# Mutations in a nanobody directed at a Sphingobacterium response regulator

A single tyrosine, near the end of a helix, was the most distinctive residue of the site examined on this Sphingobacterium response regulator. The site ran from that helix through a loop and into a strand, with a second helix alongside. The binder was a 117-residue nanobody (VHH).

Target sequence, possibly one domain of the protein: MKNLIIILFGKNEEILHTLQRIITGTSGWQAVIQQDLSTCKKYLSSYPVDILLLSSGLSTLEETEIMDHLSYLDHPIGLIKHYGGGSGLLKNEIYSLFPDLIPSK

Starting nanobody: QVQLVESGGGLVQAGDSLRLSCAASGRGFNFQAMGWFRQAPGKERERVASISWFSGSTDYADSVKGRFTISRDNAKRTLYLQMNTLKPEDTAVYYCAAVSYSGKPYWGQGTQVTVSS

Folding the sequences together gives this model.
Amino acid sequence: MKNLIIILFGKNEEILHTLQRIITGTSGWQAVIQQDLSTCKKYLSSYPVDILLLSSGLSTLEETEIMDHLSYLDHPIGLIKHYGGGSGLLKNEIYSLFPDLIPSK
Amino acid sequence: QVQLVESGGGLVQAGDSLRLSCAASGRGFNFQAMGWFRQAPGKERERVASISWFSGSTDYADSVKGRFTISRDNAKRTLYLQMNTLKPEDTAVYYCAAVSYSGKPYWGQGTQVTVSS
Repeated sequence: MKNLIIILFGKNEEILHTLQRIITGTSGWQAVIQQDLSTCKKYLSSYPVDILLLSSGLSTLEETEIMDHLSYLDHPIGLIKHYGGGSGLLKNEIYSLFPDLIPSK
Repeated sequence: QVQLVESGGGLVQAGDSLRLSCAASGRGFNFQAMGWFRQAPGKERERVASISWFSGSTDYADSVKGRFTISRDNAKRTLYLQMNTLKPEDTAVYYCAAVSYSGKPYWGQGTQVTVSS
């Protein structure tokens, strides 16, 4: 079982806290909420992060800038765009980045 | 910005093996995916193999399945193509390619692989 550190970057606090609760319900998974572009970029550069999840409320410029920032990191990172999906799709999106984490059929 | 530099091409005989390398230079080496393409004289460029950088999931053209293996070394920021059981029809210029998280493509300059019978 892999430990995952997931940044939740978005503007809607209720959605972000719901996503965080769902993620931390899986043993070994942690979720860090970020709502500000500048602090999100600093966090990505300063700590090991496995997945960046983009949530609702971001401007197109914020999305573009954070995605371009990923190119400058010194480690691979997964990207999930979770704008219109409800909380029920979240685990499927994470599993699509890590197929070996999918429970056997 | 990001430059992709291929190496390891050369002249070999049919049945030989060859390993291509693609080093990424410049700041930042996180791509959504990377791959190898090839172009023989007078033919269109074709995809040979691809790998998702984060997950390591791979995909191969049918013509190379079982003979070629794509792999990566994240610490060295290098993509590899192990080519076994080479055939004259594998003769081509081989290109390393990448696509960024924002969808921007990057291409290397290519390395020649020539397989004589």

All structures and binding effects here were computed, and no nanobody was made or assayed. Residues are numbered sequentially along each chain, not by an antibody scheme. A script chose the mutations, all in the nanobody, and each candidate was built on and compared with the incumbent, the best design up to that point. The first incumbent was the starting nanobody, which could not be placed on the target with confidence.

## 1. F54->V + S102->G

F54->V + S102->G was predicted to impair binding. The pair replaced an aromatic ring in CDR2 with a small branched group and removed a side chain from CDR3. Neither design docked reliably, so contacts offered no explanation, and the two mutations could not be judged separately.

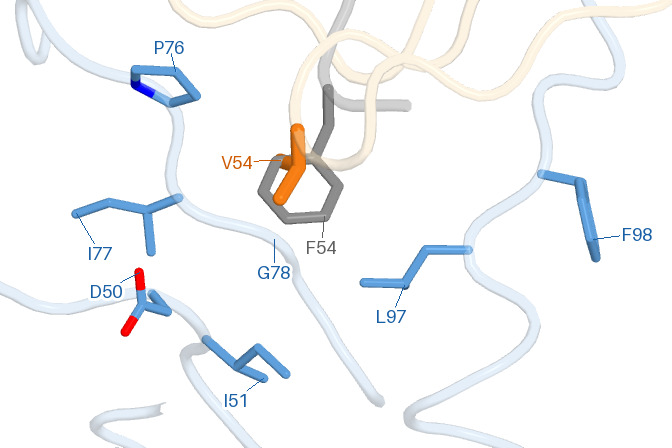
F54->V near target P76, I77, L97 and F98, with the old side chain gray, the new one orange and target residues blue. Each close-up shows one of several predicted models, with close polar atoms joined by dashes; only those that persist from model to model count as bonds in the text.

## 2. G28->T

G28->T, in CDR1, was expected to help, and this candidate became the incumbent. The nanobody now adopted a credible pose, although T28 only grazed target S71 and Y72. Threonine allows fewer backbone conformations than glycine, so the gain may have come from steadying the loop more than from direct contact.

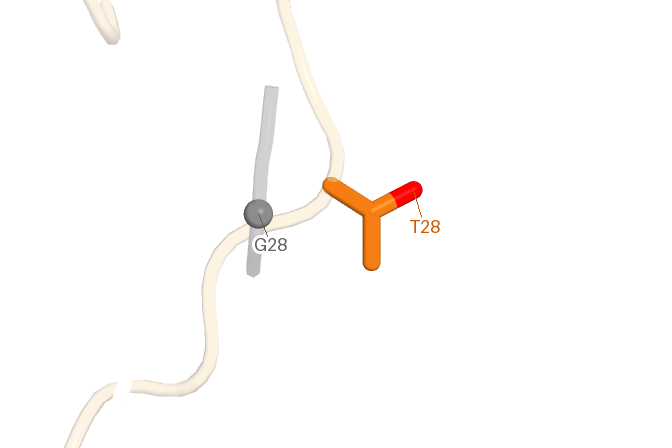
G28->T, with no target residue near enough to be drawn.

## 3. F29->N

A large loss of binding was predicted for F29->N. In the incumbent, this CDR1 phenylalanine lay against target S71 and Y72 at the end of the helix. With asparagine there was no dependable pose, suggesting that a small polar amide could not replace the ring's broad nonpolar surface.

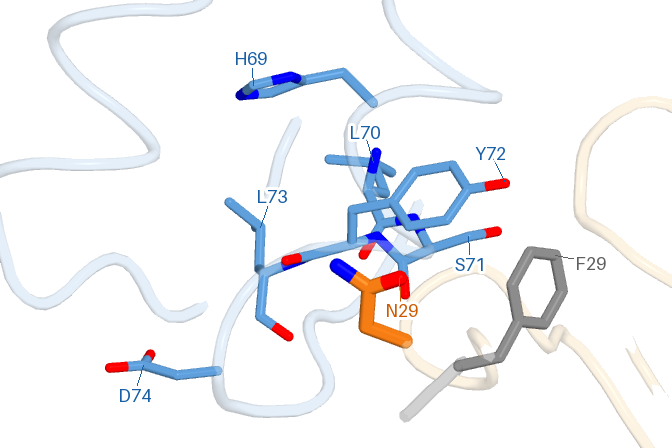
F29->N beside target S71, Y72, L73 and D74.

## 4. F29->D + S100->Q

F29->D + S100->Q was expected to hurt badly, and the model could no longer place the nanobody. The ring that had rested on target S71 and Y72 became a short acid, while binder S100 in CDR3, which had only brushed target S71, became longer. Loss of the ring was a plausible cause given candidate 3, but the glutamine's share was unknown.

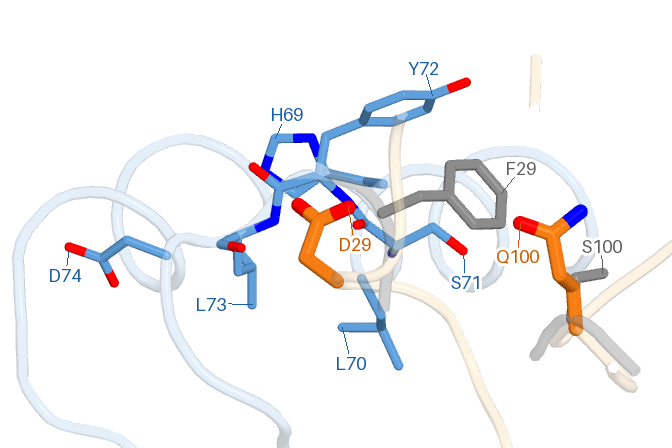
F29->D + S100->Q, with target residues H69 through D74.

## 5. Y101->F

Y101->F was predicted to impair binding. This CDR3 tyrosine had nestled against target M67, L70, S71, I77 and L79, a largely hydrophobic patch between helix and strand, and had hydrogen-bonded to the I77 backbone. Phenylalanine kept the hydrophobic contacts but lost that bond and the contact with S71. Binder S102 also lost its packing against target M67 and its hydrogen bond to target D68. The hydroxyl therefore appeared to secure the ring and help position the neighboring residue.

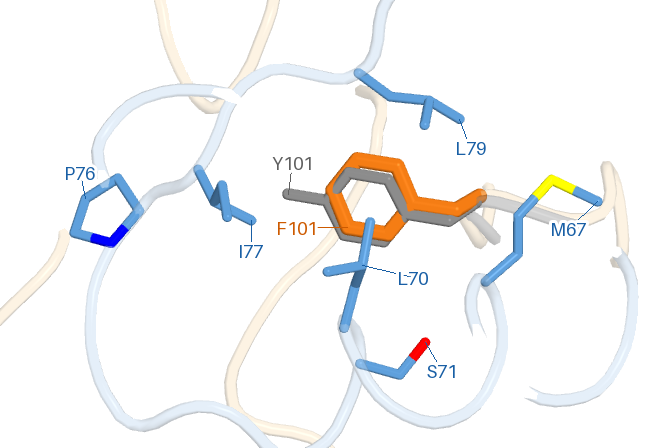
Y101->F among target M67, L70, S71, I77 and L79.

## 6. Y101->V

Y101->V was expected to hurt severely, and it left the binding mode unresolved. Valine is hydrophobic, but it was probably too short to span the patch from target M67 to L79, and it had no hydroxyl to offer the target I77 backbone.

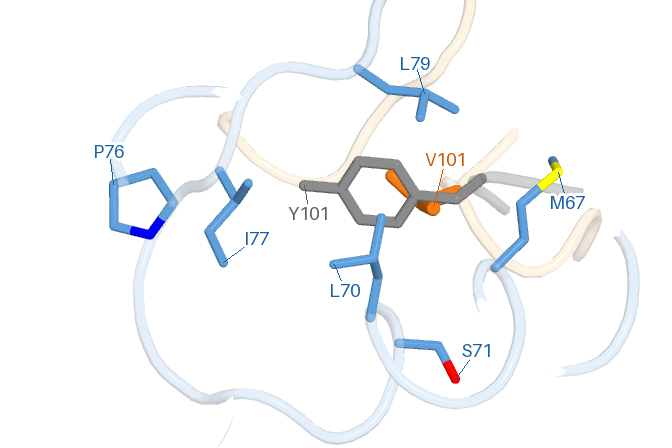
Y101->V facing target M67, L70, I77 and L79.

## 7. F54->Y

Predicted binding was essentially unchanged by F54->Y, and the incumbent was retained. Binder F54 in CDR2 had covered target P76, I77, G78, L97 and F98. Tyrosine kept this packing except at L97 and added a hydrogen bond to the backbone of target D50. The gain and loss may have offset each other, with either ring suiting this mostly nonpolar surface.

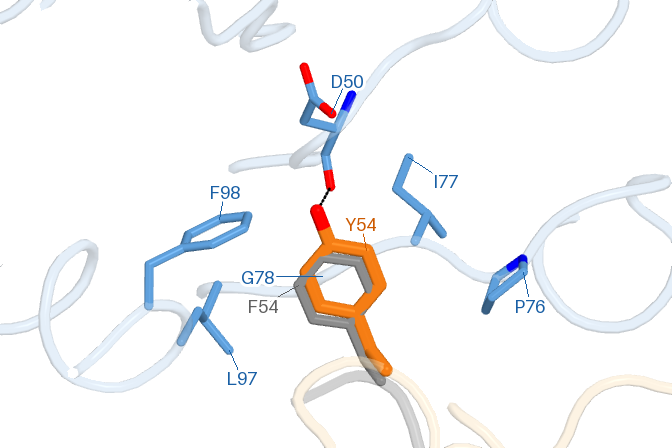
F54->Y with target D50, P76, I77, G78, L97 and F98.

## 8. Y101->I

For Y101->I, the prediction was a sharp impairment of binding. Isoleucine is larger than valine, yet it too gave no reliable complex. Since phenylalanine had at least preserved a pose, the patch around target L70 and I77 seemed to need the reach and flat shape of a ring, beyond hydrophobicity alone.

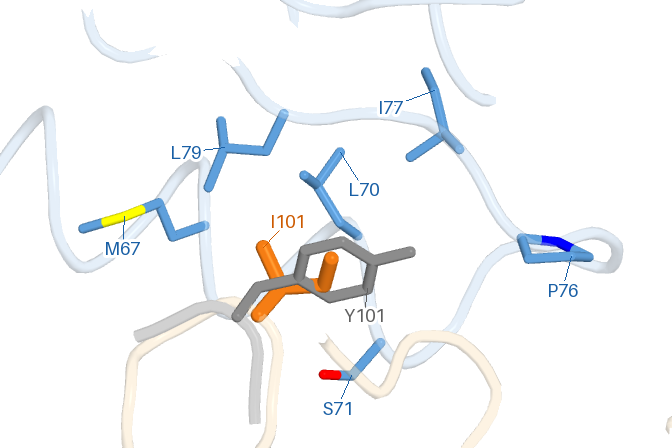
Y101->I next to target M67, L70, I77 and L79.

## 9. N30->Q

N30->Q was expected to hurt. Binder N30 in CDR1 had hydrogen-bonded through its side chain to the backbone of target L73 and H75, and through its main chain to target S71. Glutamine kept the L73 bond and the backbone-to-backbone link with S71, but lost the other S71 bond and merely packed against H75.

The pose also shifted. Binder F37, S52 and W53 gained contacts with target P103, P99 and P76, respectively, while binder R27, F54 and S102 lost contacts with target Y72, F98 and M67. An amide held farther out by an extra methylene apparently fitted the target loop less well.

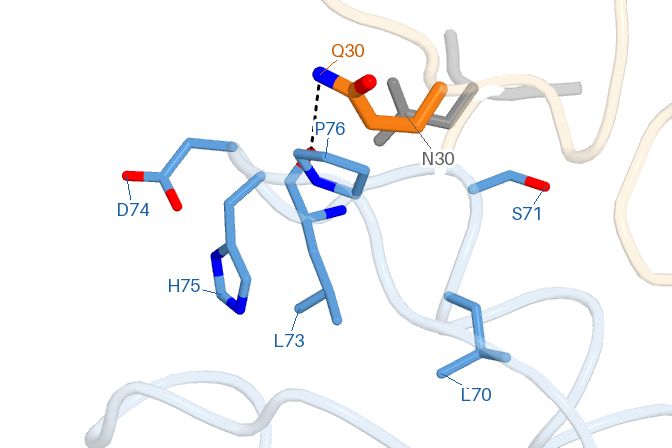
N30->Q alongside target S71, L73, H75 and P76.

## 10. N30->G + S102->T

N30->G + S102->T was predicted to impair binding greatly, with no trustworthy pose remaining. Glycine removed the amide that had engaged the backbone of target L73 and H75. Threonine added a methyl group where binder S102 had touched target M67 and hydrogen-bonded to D68. Either change could have been responsible.

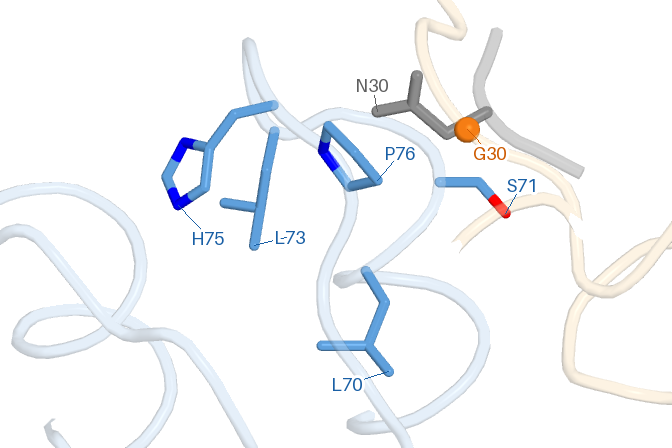
N30->G near target L70, S71, L73 and H75.

## 11. S52->F

S52->F was predicted to improve binding and was carried forward in the new incumbent. Neither serine nor phenylalanine at this CDR2 position touched the target consistently, and binder S102 lost its packing against target M67. The contacts did not explain the gain, though the ring may have supported the nanobody's own loops.

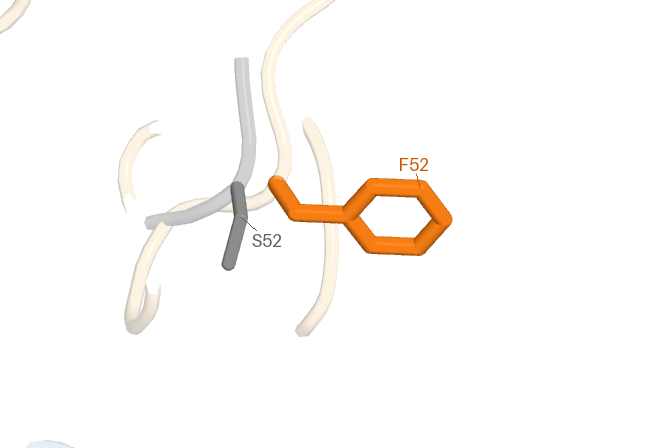
S52->F, with no target residue within drawing range.

## 12. T58->P

T58->P, in CDR2, was expected to hurt considerably. The threonine had made no lasting contact with the target, yet the proline variant could not be docked with confidence. Proline restricts the backbone and lacks an amide hydrogen, so an indirect effect was possible, but the contacts revealed no cause.

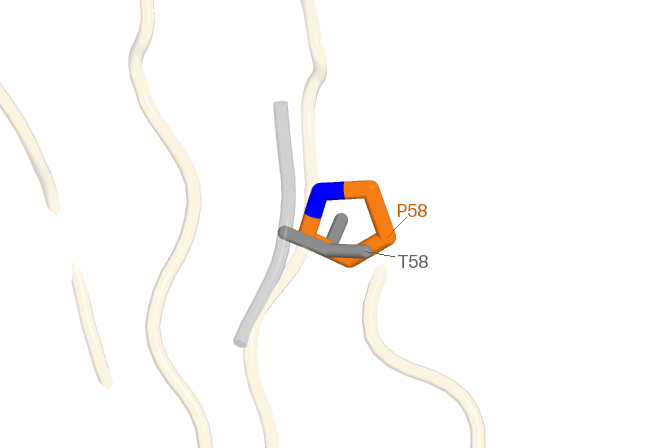
T58->P, with no target residue close enough to appear.

## 13. N30->D

A major impairment of binding was predicted for N30->D, which had no credible pose. In the current incumbent, binder N30 hydrogen-bonded to the backbone of target L70, L73 and H75, as well as to S71. Aspartate has nearly the same shape as asparagine, but its charged side chain cannot donate hydrogen bonds. The result suggested that this spot presented backbone carbonyls, which suit an amide donor and repel a carboxylate.

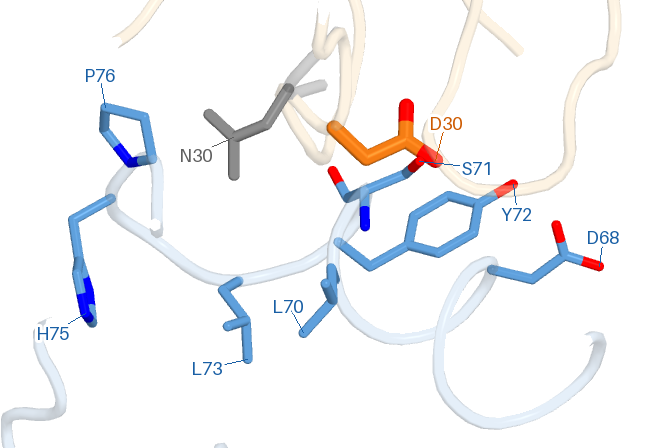
N30->D amid target L70, S71, L73 and H75.

## 14. T28->V

T28->V was expected to hurt. Binder T28 had made only glancing contact with target S71 and L73, whereas valine packed against S71 and Y72 in a shifted pose. Binder F29 gained a backbone-to-backbone hydrogen bond with target S71, but F29 and Y101 stopped packing against that serine, and binder N30 lost a main-chain bond to it. Valine matches threonine in shape, so the hydroxyl may have mattered for how CDR1 sat, despite forming no steady bond with the target.

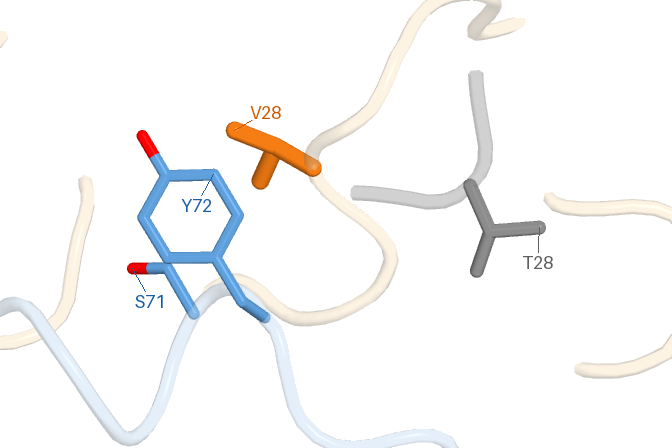
T28->V beside target S71 and Y72.

## 15. F29->W

F29->W was predicted to impair binding substantially. Phenylalanine had lain against target S71 and Y72, but tryptophan only skimmed S71. The nanobody moved, separating binder S55 from target L97 and binder Y101 from target S71. Together with the smaller polar replacements, this suggested that the position called for a nonpolar group of about phenylalanine's size.

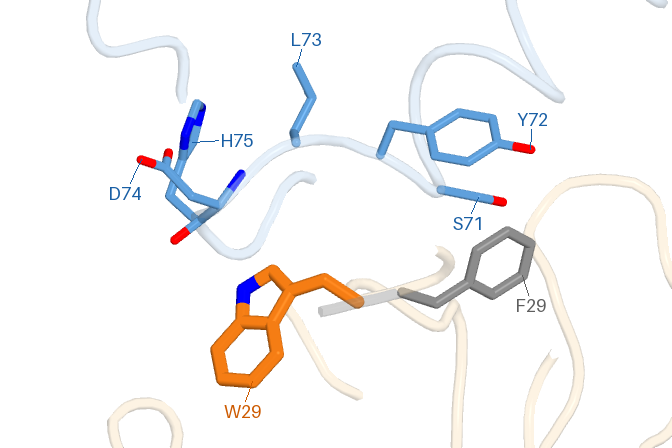
F29->W with target S71, Y72, L73, D74 and H75.

## 16. S55->L + Y101->G

S55->L + Y101->G was expected to hurt heavily, and no convincing complex emerged. Leucine enlarged a CDR2 residue that had rested on target L97, while glycine removed the ring and hydroxyl that had engaged target L70, I77 and their neighbors. Earlier results at binder position 101 made glycine the likely cause, but the leucine was never assessed alone.

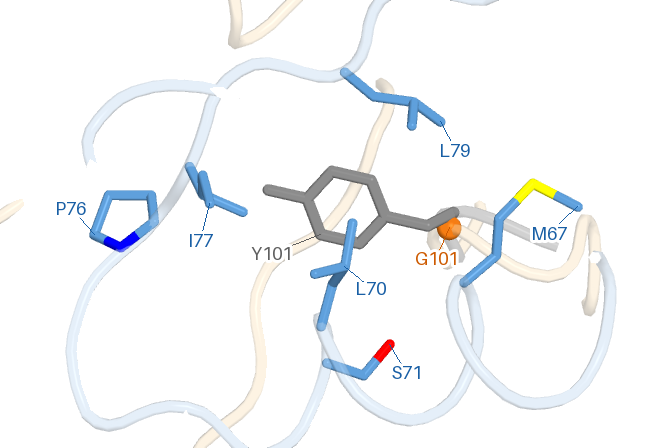
Y101->G opposite target M67, L70, I77 and L79.

## 17. Q32->D + T58->P

Q32->D + T58->P was predicted to improve binding, and both mutations entered the incumbent. Binder Q32 in CDR1 had lightly touched target L79, but neither D32 nor P58 made persistent contact. The changes appeared elsewhere in CDR1. Binder F29 traded its packing on target S71 and Y72 for packing on D74 and a backbone-to-backbone hydrogen bond with S71. Binder N30 lost a main-chain bond to target S71 but gained a bond to the target I77 backbone.

T58->P alone had been strongly unfavorable in the same background, so the aspartate evidently changed the result, perhaps by reseating CDR1. Without a candidate carrying Q32->D alone, it remained unclear whether the proline contributed or was simply tolerated.

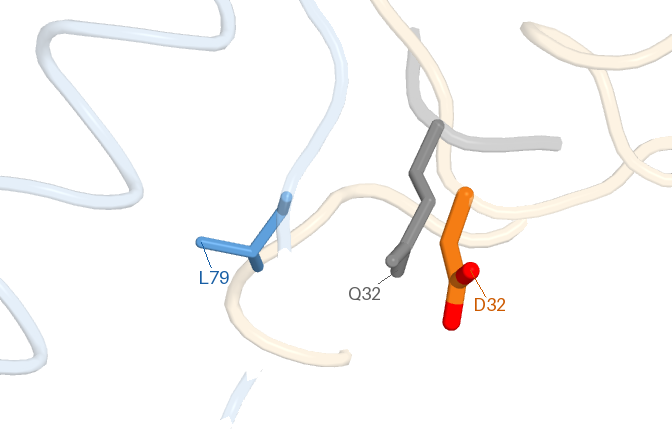
Q32->D near target L79.

## 18. S57->D

S57->D was expected to hurt. This CDR2 serine had sat at the edge of the interface, just reaching target S96 and P99, and aspartate made no consistent contact. A charge near that uncharged surface may have been unfavorable, although such faint contacts gave little evidence.

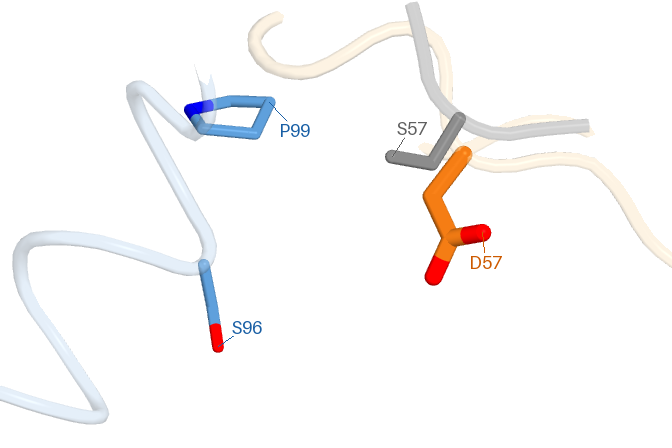
S57->D near target S96 and P99.

## 19. R27->T

R27->T was predicted to impair binding markedly. Both arginine and threonine at this CDR1 position packed against target Y72, so the contacts did not account for the loss. Arginine's long, positively charged side chain may have been a better partner for the aromatic ring or for the acidic residues nearby on the target.

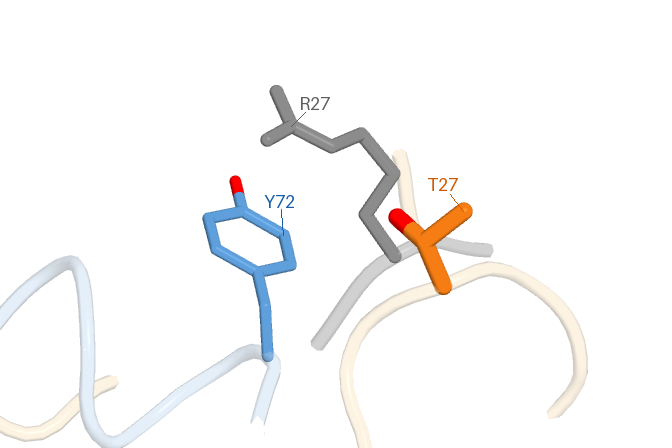
R27->T against target Y72.

## The resulting design

The best design overall was candidate 17, carrying G28->T + Q32->D + S52->F + T58->P. It was predicted to bind far better than the starting nanobody, with moderate confidence in the modelled interface.

Final nanobody: QVQLVESGGGLVQAGDSLRLSCAASGRTFNFDAMGWFRQAPGKERERVASIFWFSGSPDYADSVKGRFTISRDNAKRTLYLQMNTLKPEDTAVYYCAAVSYSGKPYWGQGTQVTVSS

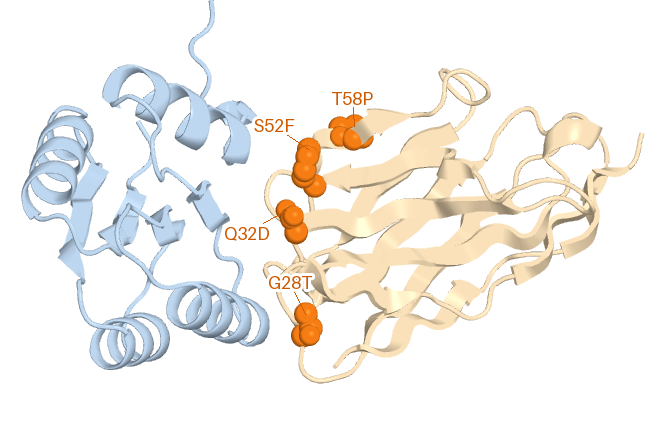
The final complex, with the target pale blue, the nanobody pale orange and the side chains that differ from the start as orange spheres.

## What the predictions favored at this site

The predictions favored hydrogen bonds to the target's backbone, flanked by aromatic packing. Binder position 30 needed a short amide, with asparagine bonding to the backbone of target L70, S71, L73, H75 and I77. Position 101 was best served by tyrosine, whose ring met target M67, L70 and L79 while its hydroxyl reached the I77 backbone. Position 54 accepted phenylalanine or tyrosine over target P76, I77, G78 and F98.

Around this core, the models preferred phenylalanine at binder position 29, against target D74, and arginine at 27, against target Y72. Binder S55 rested on target L97, and binder S102 and K104 engaged target D68 through a hydrogen bond and a salt bridge, though none of these was varied alone. The retained mutations, T28, F52 and the D32 and P58 pair, had little or no direct contact and probably acted by positioning the loops.

The computed results argued against removing the ring or hydroxyl at binder position 101, lengthening or charging the amide at 30, and using a small polar residue or a bulkier ring at 29. They also disfavored threonine at 27, valine at 28, aspartate at 57, and proline at 58 unless accompanied by D32.